Side-chain swaps in an antibody Fv modelled against an E2 ubiquitin-conjugating enzyme

Target, an E2 ubiquitin-conjugating enzyme: SLLPVRKLQEDPPAGVSGAPSENNIMVWNAVIFGPEGTPFEDGTFKLIVEFTEEYPNKPPTVRFVSKMFHPNVYADGSICLDILQNRWSPTYDVSSILTSIQSLLDEPNPNSPANSQAAQLYQENKREYEKRVSAIVEQSWRDS

Starting Fv, with heavy and light chains each numbered sequentially: VH: EVQLVESGGGLVQPGGSLRLSCAASGFEFDSYKEVWVRQAPGKGLEWVAFIISDLGLTYYADTMKGRFTISRDNSKNTLYLQMNSLRAEDTAVYYCTRRLEEPPAFAVWGQGTLVTVSS VL: DIQMTQSPSSLSASVGDRVTITCSASSSSYSLYWYQQKPGKSPKPWIYRTDYLHSGVPSRFSGSGSGTDFTLTISSLQPEDFATYYCQHRSYSSNTFGQGTKVEIK

Computed backbone of the complex, before any changes:
Amino acid sequence: SLLPVRKLQEDPPAGVSGAPSENNIMVWNAVIFGPEGTPFEDGTFKLIVEFTEEYPNKPPTVRFVSKMFHPNVYADGSICLDILQNRWSPTYDVSSILTSIQSLLDEPNPNSPANSQAAQLYQENKREYEKRVSAIVEQSWRDS
Amino acid sequence: EVQLVESGGGLVQPGGSLRLSCAASGFEFDSYKEVWVRQAPGKGLEWVAFIISDLGLTYYADTMKGRFTISRDNSKNTLYLQMNSLRAEDTAVYYCTRRLEEPPAFAVWGQGTLVTVSS
Amino acid sequence: DIQMTQSPSSLSASVGDRVTITCSASSSSYSLYWYQQKPGKSPKPWIYRTDYLHSGVPSRFSGSGSGTDFTLTISSLQPEDFATYYCQHRSYSSNTFGQGTKVEIK
Repeated sequence: SLLPVRKLQEDPPAGVSGAPSENNIMVWNAVIFGPEGTPFEDGTFKLIVEFTEEYPNKPPTVRFVSKMFHPNVYADGSICLDILQNRWSPTYDVSSILTSIQSLLDEPNPNSPANSQAAQLYQENKREYEKRVSAIVEQSWRDS
Repeated sequence: EVQLVESGGGLVQPGGSLRLSCAASGFEFDSYKEVWVRQAPGKGLEWVAFIISDLGLTYYADTMKGRFTISRDNSKNTLYLQMNSLRAEDTAVYYCTRRLEEPPAFAVWGQGTLVTVSS
Repeated sequence: DIQMTQSPSSLSASVGDRVTITCSASSSSYSLYWYQQKPGKSPKPWIYRTDYLHSGVPSRFSGSGSGTDFTLTISSLQPEDFATYYCQHRSYSSNTFGQGTKVEIK
């Protein structure tokens, strides 16, 4: 049960990080930084990762706490991503989960729309999409 | 009216150590990102280290790796920079800066504290 | 770390002149930040995310650019604009500054 804590803290992947909460080792505070060269750049997006005793046989639950504007992220922060659902594998660790979500920020999946407005802007009006993303990047710097 | 005040600078011999402090007043204890930036006399700005206070994560410029340690004492709302194995090229004014709740960026800077490394 | 190269390193211009400072990144950046620093003072945030002016920054300043090339422009130089200007790239693991451009008023 300590494996996720030691691995992520010792050798974090580029642009993601996380640590257990003070009060509960099964609940992590995580951060995904926006990928360089994308509208999400320098964004600092907080997430909560909740493990159960069934981990790694079942995926943890993962949601954004930071406000997000992305085709595959629901209004409540939950994420439409196959590796957290029907494509979960016990070989995936927290590091791979967070890096997959980071990659999703730059490469939205058009087949899994969770935010129809973001999905529409992404495909039809990139300038407005990037303006909306820039606003939530700035919002991510506020500790709300 | 957030203010940052650096202290702990001074004259030190090569190979010596110093601990710099940055005390915050007039404000918020929940700073997301706090950075040490230095400026050698007559030279430009160079980032040294930063900490992401929510997670306790630390990052260092490549040239500082292994010699400097950034840390924070949340109860005192104070940021520290422990500098070891000091070299002449570490001579600089050291600033702390932090991101405010108001966008967009590092809007609050301290006045700086001078570190001089000389025989 | 990404390298930021500013040009020119210094310049001298008359009041009323249009001044342009460039900042080139060694790899692609989505946006850039600019700071103004006067002698003996700490730096002030000036322009954020390439083209947004910080509060209190006069409208004669503007920023532009994308990819590896960014500019800060002063449309009509004023005596109070004497300062050194720094560009900055930010990422998850670095906060790299350019070497600075000193602007002197004739």

All structures and binding effects described here were predicted by computation, and none was measured.

The first candidate carried heavy Ile52Arg + Leu55Ile. In the starting design, which served as the reference, heavy Ile52 rested on target Phe33 and heavy Leu55 on target Val31. Predicted binding was far weaker, and the complex could not be modelled reliably. A long, charged arginine may have suited this hydrophobic strand surface poorly, although the altered branching at heavy position 55 could also have contributed.

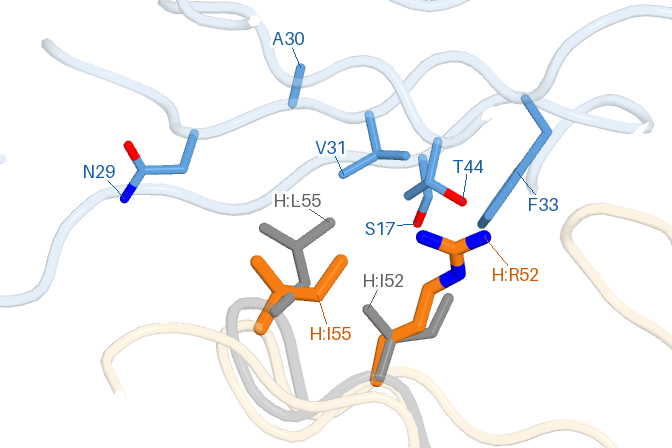
Heavy Ile52Arg + Leu55Ile overlaid on the reference pose near target Val31 and Phe33, with old side chains gray, new ones orange and target residues blue. In every panel, a dashed line is a polar contact in that particular model; the description keeps to bonds found in a majority of the models.

Heavy Asp54Tyr + Leu55Tyr altered the same loop, CDR-H2. Heavy Asp54 had formed a salt bridge with target Lys46 while lying near the like charge of target Asp143, and heavy Leu55 had covered target Val31. The pair made predicted binding much weaker and left no dependable binding geometry. Adjacent aromatic rings may have crowded the strand surface, but their individual effects were not separated.

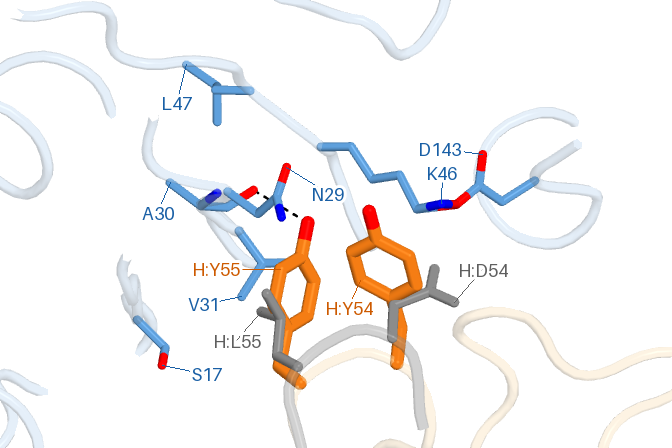
Heavy Asp54Tyr + Leu55Tyr beside target Val31, Lys46 and Asp143.

Heavy Pro104Thr replaced a CDR-H3 proline that lay against target Trp141. Predicted binding was essentially unchanged, and the reference was retained. The threonine only grazed target Glu138, while light Arg49 gained packing against that glutamate and lost its hydrogen bond to the backbone of target Glu41. The proline contact therefore seemed dispensable, perhaps because other side chains also covered the tryptophan.

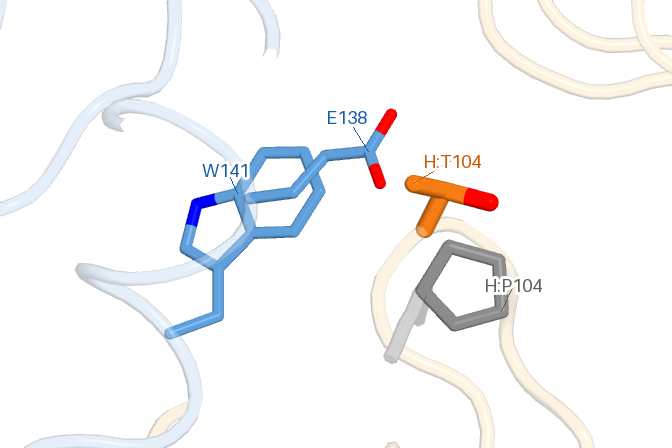
Heavy Pro104Thr near target Glu138 and Trp141.

Light Arg49Gln changed a CDR-L2 residue that hydrogen-bonded to target Ser134 and to the backbone of target Pro39 and Glu41. This single swap gave far weaker predicted binding, with no convincing placement of the antibody. Glutamine can donate hydrogen bonds, but it is shorter and uncharged. It probably could not bridge the target's loop and helix as arginine had, or complement their acidic surroundings.

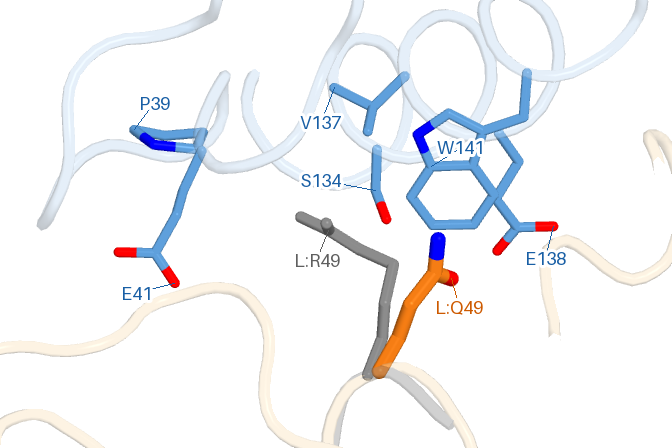
Light Arg49Gln overlaid on the reference pose near target Pro39, Glu41, Ser134 and Glu138.

The next candidate combined light Arg49Ile + Arg90Tyr. Light Arg49 had made the hydrogen bonds just described, and light Arg90, in CDR-L3, had packed against target Asp42 and formed a salt bridge with it. Predicted binding again became much weaker, and the model settled on no reliable complex. An isoleucine side chain cannot form hydrogen bonds, so the loss at light position 49 may have been sufficient. The tyrosine's own effect remained unknown.

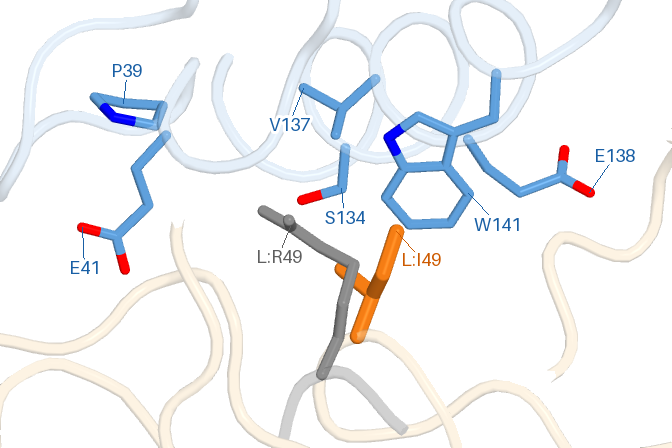
Light Arg49Ile near target Pro39, Glu41 and Ser134.

Heavy Asp54Trp + light His89Asn exchanged the aspartate paired with target Lys46 and a histidine that only brushed target Glu36 and Glu41. Predicted binding stayed about level, so neither swap was carried forward. Heavy Trp54 lay against target Val31 and Lys46, and light Asn89 kept a marginal contact with target Glu41. The new packing, together with relief of repulsion from target Asp143, may have offset the lost salt bridge. Neither that bridge nor a small side chain appeared essential at heavy position 54.

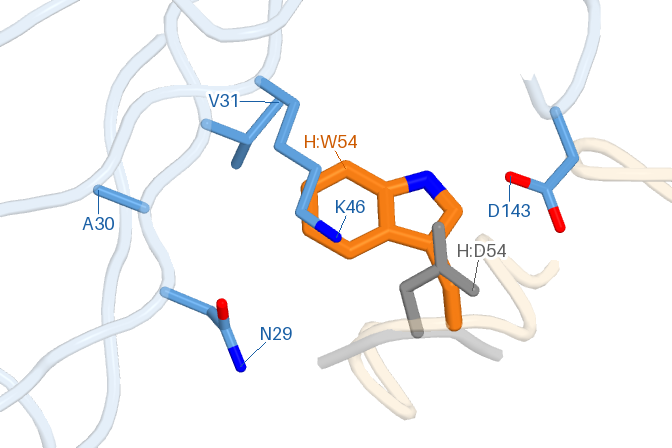
Heavy Asp54Trp beside target Val31, Lys46 and Asp143.

In heavy Asp54Lys + light Ser29His, the same aspartate was replaced along with a CDR-L1 serine that hydrogen-bonded to target Glu41. The outcome was far weaker predicted binding, without a trustworthy structure of the complex. A lysine facing target Lys46 would turn attraction into repulsion, and a histidine might not fit where the small serine had. Either could have been responsible.

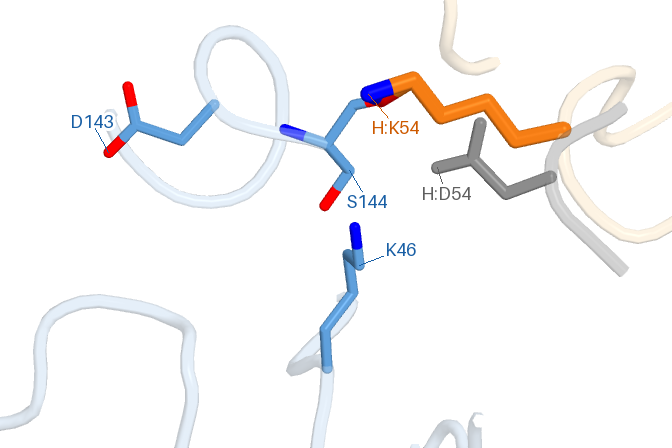
Heavy Asp54Lys near target Lys46 and Asp143.

Light Arg90Asn + Tyr92Gly shortened two CDR-L3 side chains. The arginine had been paired with target Asp42, and the tyrosine had lain across target Ala14, Gly15 and Phe33. Predicted binding was stronger, and this candidate became the reference. Light Asn90 still packed against target Asp42, without a salt bridge, while light Gly92 made only faint contact with target Phe33. New packing appeared elsewhere: heavy Tyr59 on target Phe33, light Tyr33 on target Asp42, and light His89 on target Glu36. Removing bulk may have let these neighbours settle closer, though the gain could not be assigned to either swap alone.

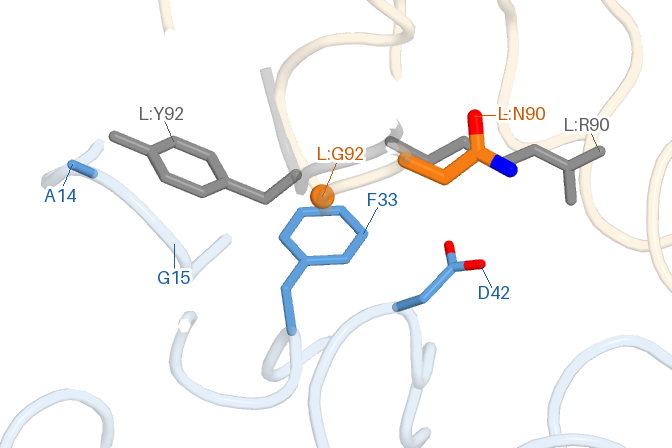
Light Arg90Asn + Tyr92Gly near target Ala14, Gly15, Phe33 and Asp42.

Heavy Leu55Phe + Arg99Asp was built on the new reference. There, heavy Leu55 touched target Asn29 and Val31, and heavy Arg99, in CDR-H3, formed a salt bridge with target Asp42 while resting on target Trp141. Predicted binding was much weaker, and no credible binding arrangement emerged. An aspartate would be expected to repel target Asp42, and the phenylalanine may also have been too bulky for the leucine's site.

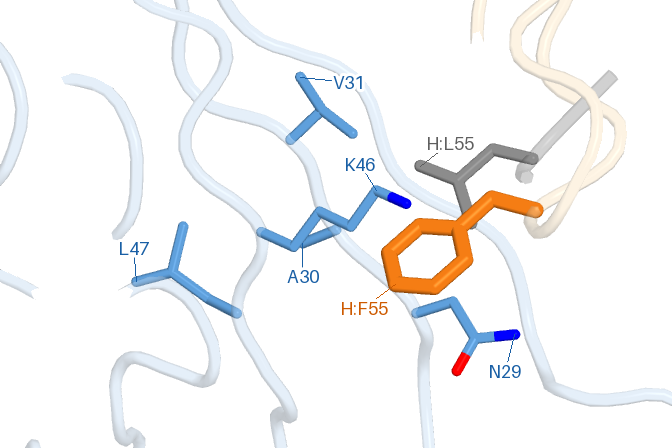
Heavy Leu55Phe beside target Asn29, Val31 and Lys46.

Heavy Leu57Ser trimmed a CDR-H2 leucine that packed against target Ser17. With this swap alone, predicted binding became far weaker and the antibody's position was uncertain. The modest contact did not fully explain so large an effect. The leucine may have helped to shield the hydrophobic patch or to shape its own loop, roles that a small polar serine would fill poorly.

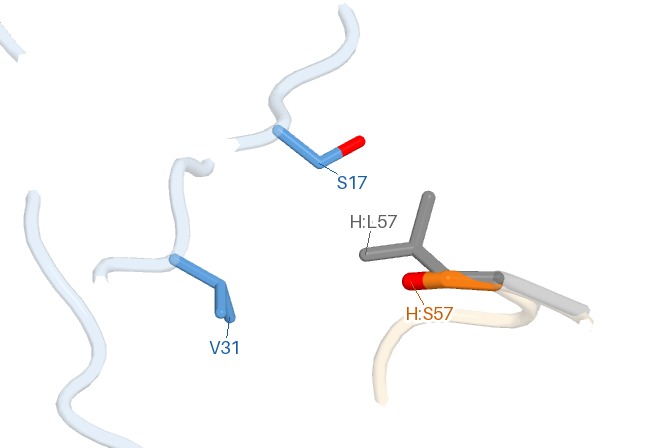
Heavy Leu57Ser overlaid on the reference pose near target Ser17 and Val31.

Heavy Arg99Met substituted a long neutral side chain for the arginine that engaged target Asp42 and Trp141. Weaker predicted binding resulted, and the reference stood. The methionine kept the packing against target Trp141 but could not form the salt bridge. Heavy Lys33 paired with target Asp42 instead, and light Arg49 gained a salt bridge to target Glu138. However, light Tyr33 lost its hydrogen bond and packing with target Asp42, and light Arg49 released the backbone of target Pro39. The arginine's charge thus seemed to organise a polar network that the substitute pairings did not fully restore.

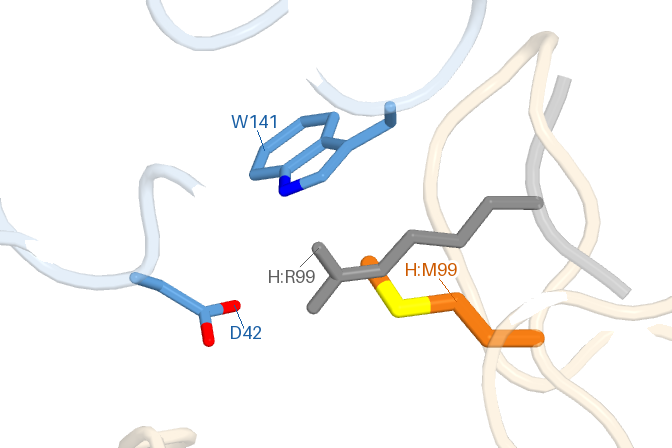
Heavy Arg99Met near target Asp42 and Trp141.

Light Ser93Pro changed a CDR-L3 residue that had no persistent contact with the target. Predicted binding was stronger, and the candidate replaced the reference. The proline ring packed against target Phe33, although light Ser91 lost its hydrogen bond to target Glu36. The added nonpolar contact probably outweighed that loss, and proline may also have stiffened the loop next to the flexible light Gly92.

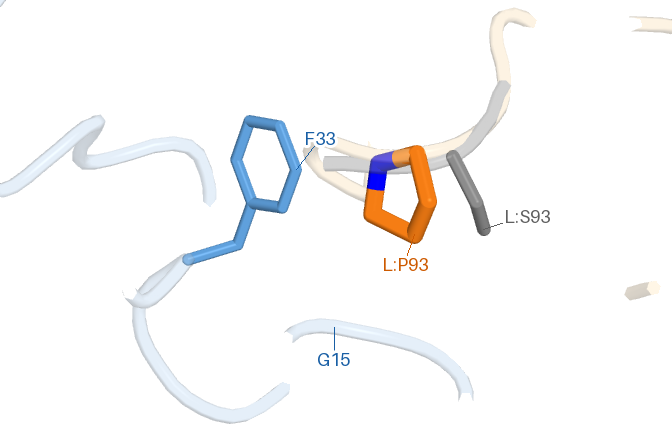
Light Ser93Pro beside target Gly15 and Phe33.

Heavy Leu57Ser was then tested in the updated reference, where the leucine contacted both target Ser17 and Val31. As before, predicted binding was much weaker and no well-defined complex was obtained. The proline in the light chain evidently did not compensate, which supported the inference that heavy position 57 needed nonpolar bulk.

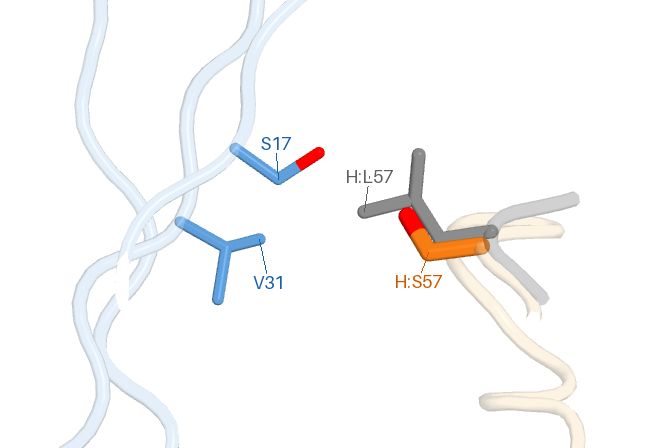
Heavy Leu57Ser overlaid on the updated reference pose near target Ser17 and Val31.

Light Arg49Ala truncated an arginine that, in this reference, hydrogen-bonded to target Ser134 and formed a salt bridge with target Glu138. The swap left predicted binding far weaker and the binding geometry unresolved. Alanine could make neither interaction. Together with the glutamine and isoleucine candidates, this suggested that the site required both reach and positive charge.

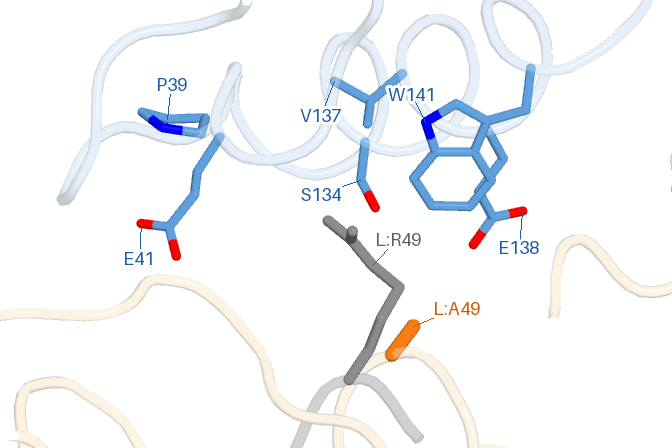
Light Arg49Ala near target Glu41, Ser134 and Glu138.

The best design overall carried light Arg90Asn + Tyr92Gly + Ser93Pro, with the heavy chain unchanged. Its predicted binding was far stronger than that of the starting design, although its modelled interface was only moderately certain.

Final Fv: VH: EVQLVESGGGLVQPGGSLRLSCAASGFEFDSYKEVWVRQAPGKGLEWVAFIISDLGLTYYADTMKGRFTISRDNSKNTLYLQMNSLRAEDTAVYYCTRRLEEPPAFAVWGQGTLVTVSS VL: DIQMTQSPSSLSASVGDRVTITCSASSSSYSLYWYQQKPGKSPKPWIYRTDYLHSGVPSRFSGSGSGTDFTLTISSLQPEDFATYYCQHNSGPSNTFGQGTKVEIK

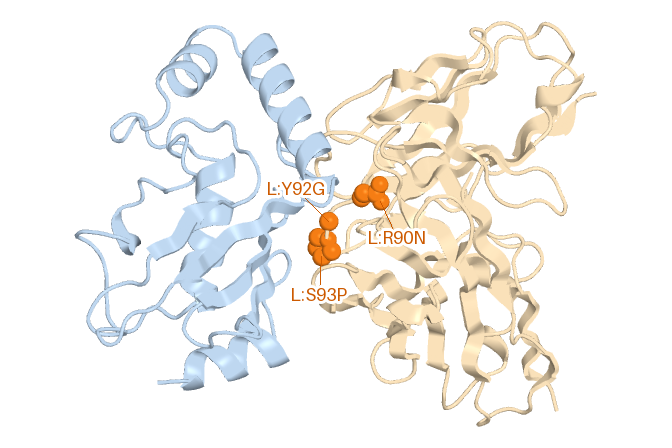
The final complex, with the target pale blue, the antibody pale orange and the side chains that differ from the start shown as orange spheres.

The predictions favored nonpolar cover over the target's strand surface at Ser17, Val31 and Phe33, supplied by heavy Ile52, Leu55, Leu57 and Tyr59 and by light Pro93. Of these, heavy Leu57 and light Pro93 were supported by single swaps. On the acidic side, they favored arginine at light position 49, facing target Ser134 and Glu138, and at heavy position 99, facing target Asp42 and Trp141. Light Tyr30 and Ser31 held the target loop around Glu41 in both the starting and final models, but were never varied. In CDR-L3, the compact combination of light Asn90 and Gly92 was preferred to arginine and tyrosine. Heavy position 104 tolerated threonine, and heavy position 54 accepted tryptophan in a paired swap.

The predictions argued against neutralising light Arg49 or heavy Arg99, and against placing a small polar residue at heavy position 57. More tentatively, because the evidence came from paired swaps, they disfavored charge at heavy position 52, replacement of heavy Leu55, and like charges opposite target Lys46 or Asp42.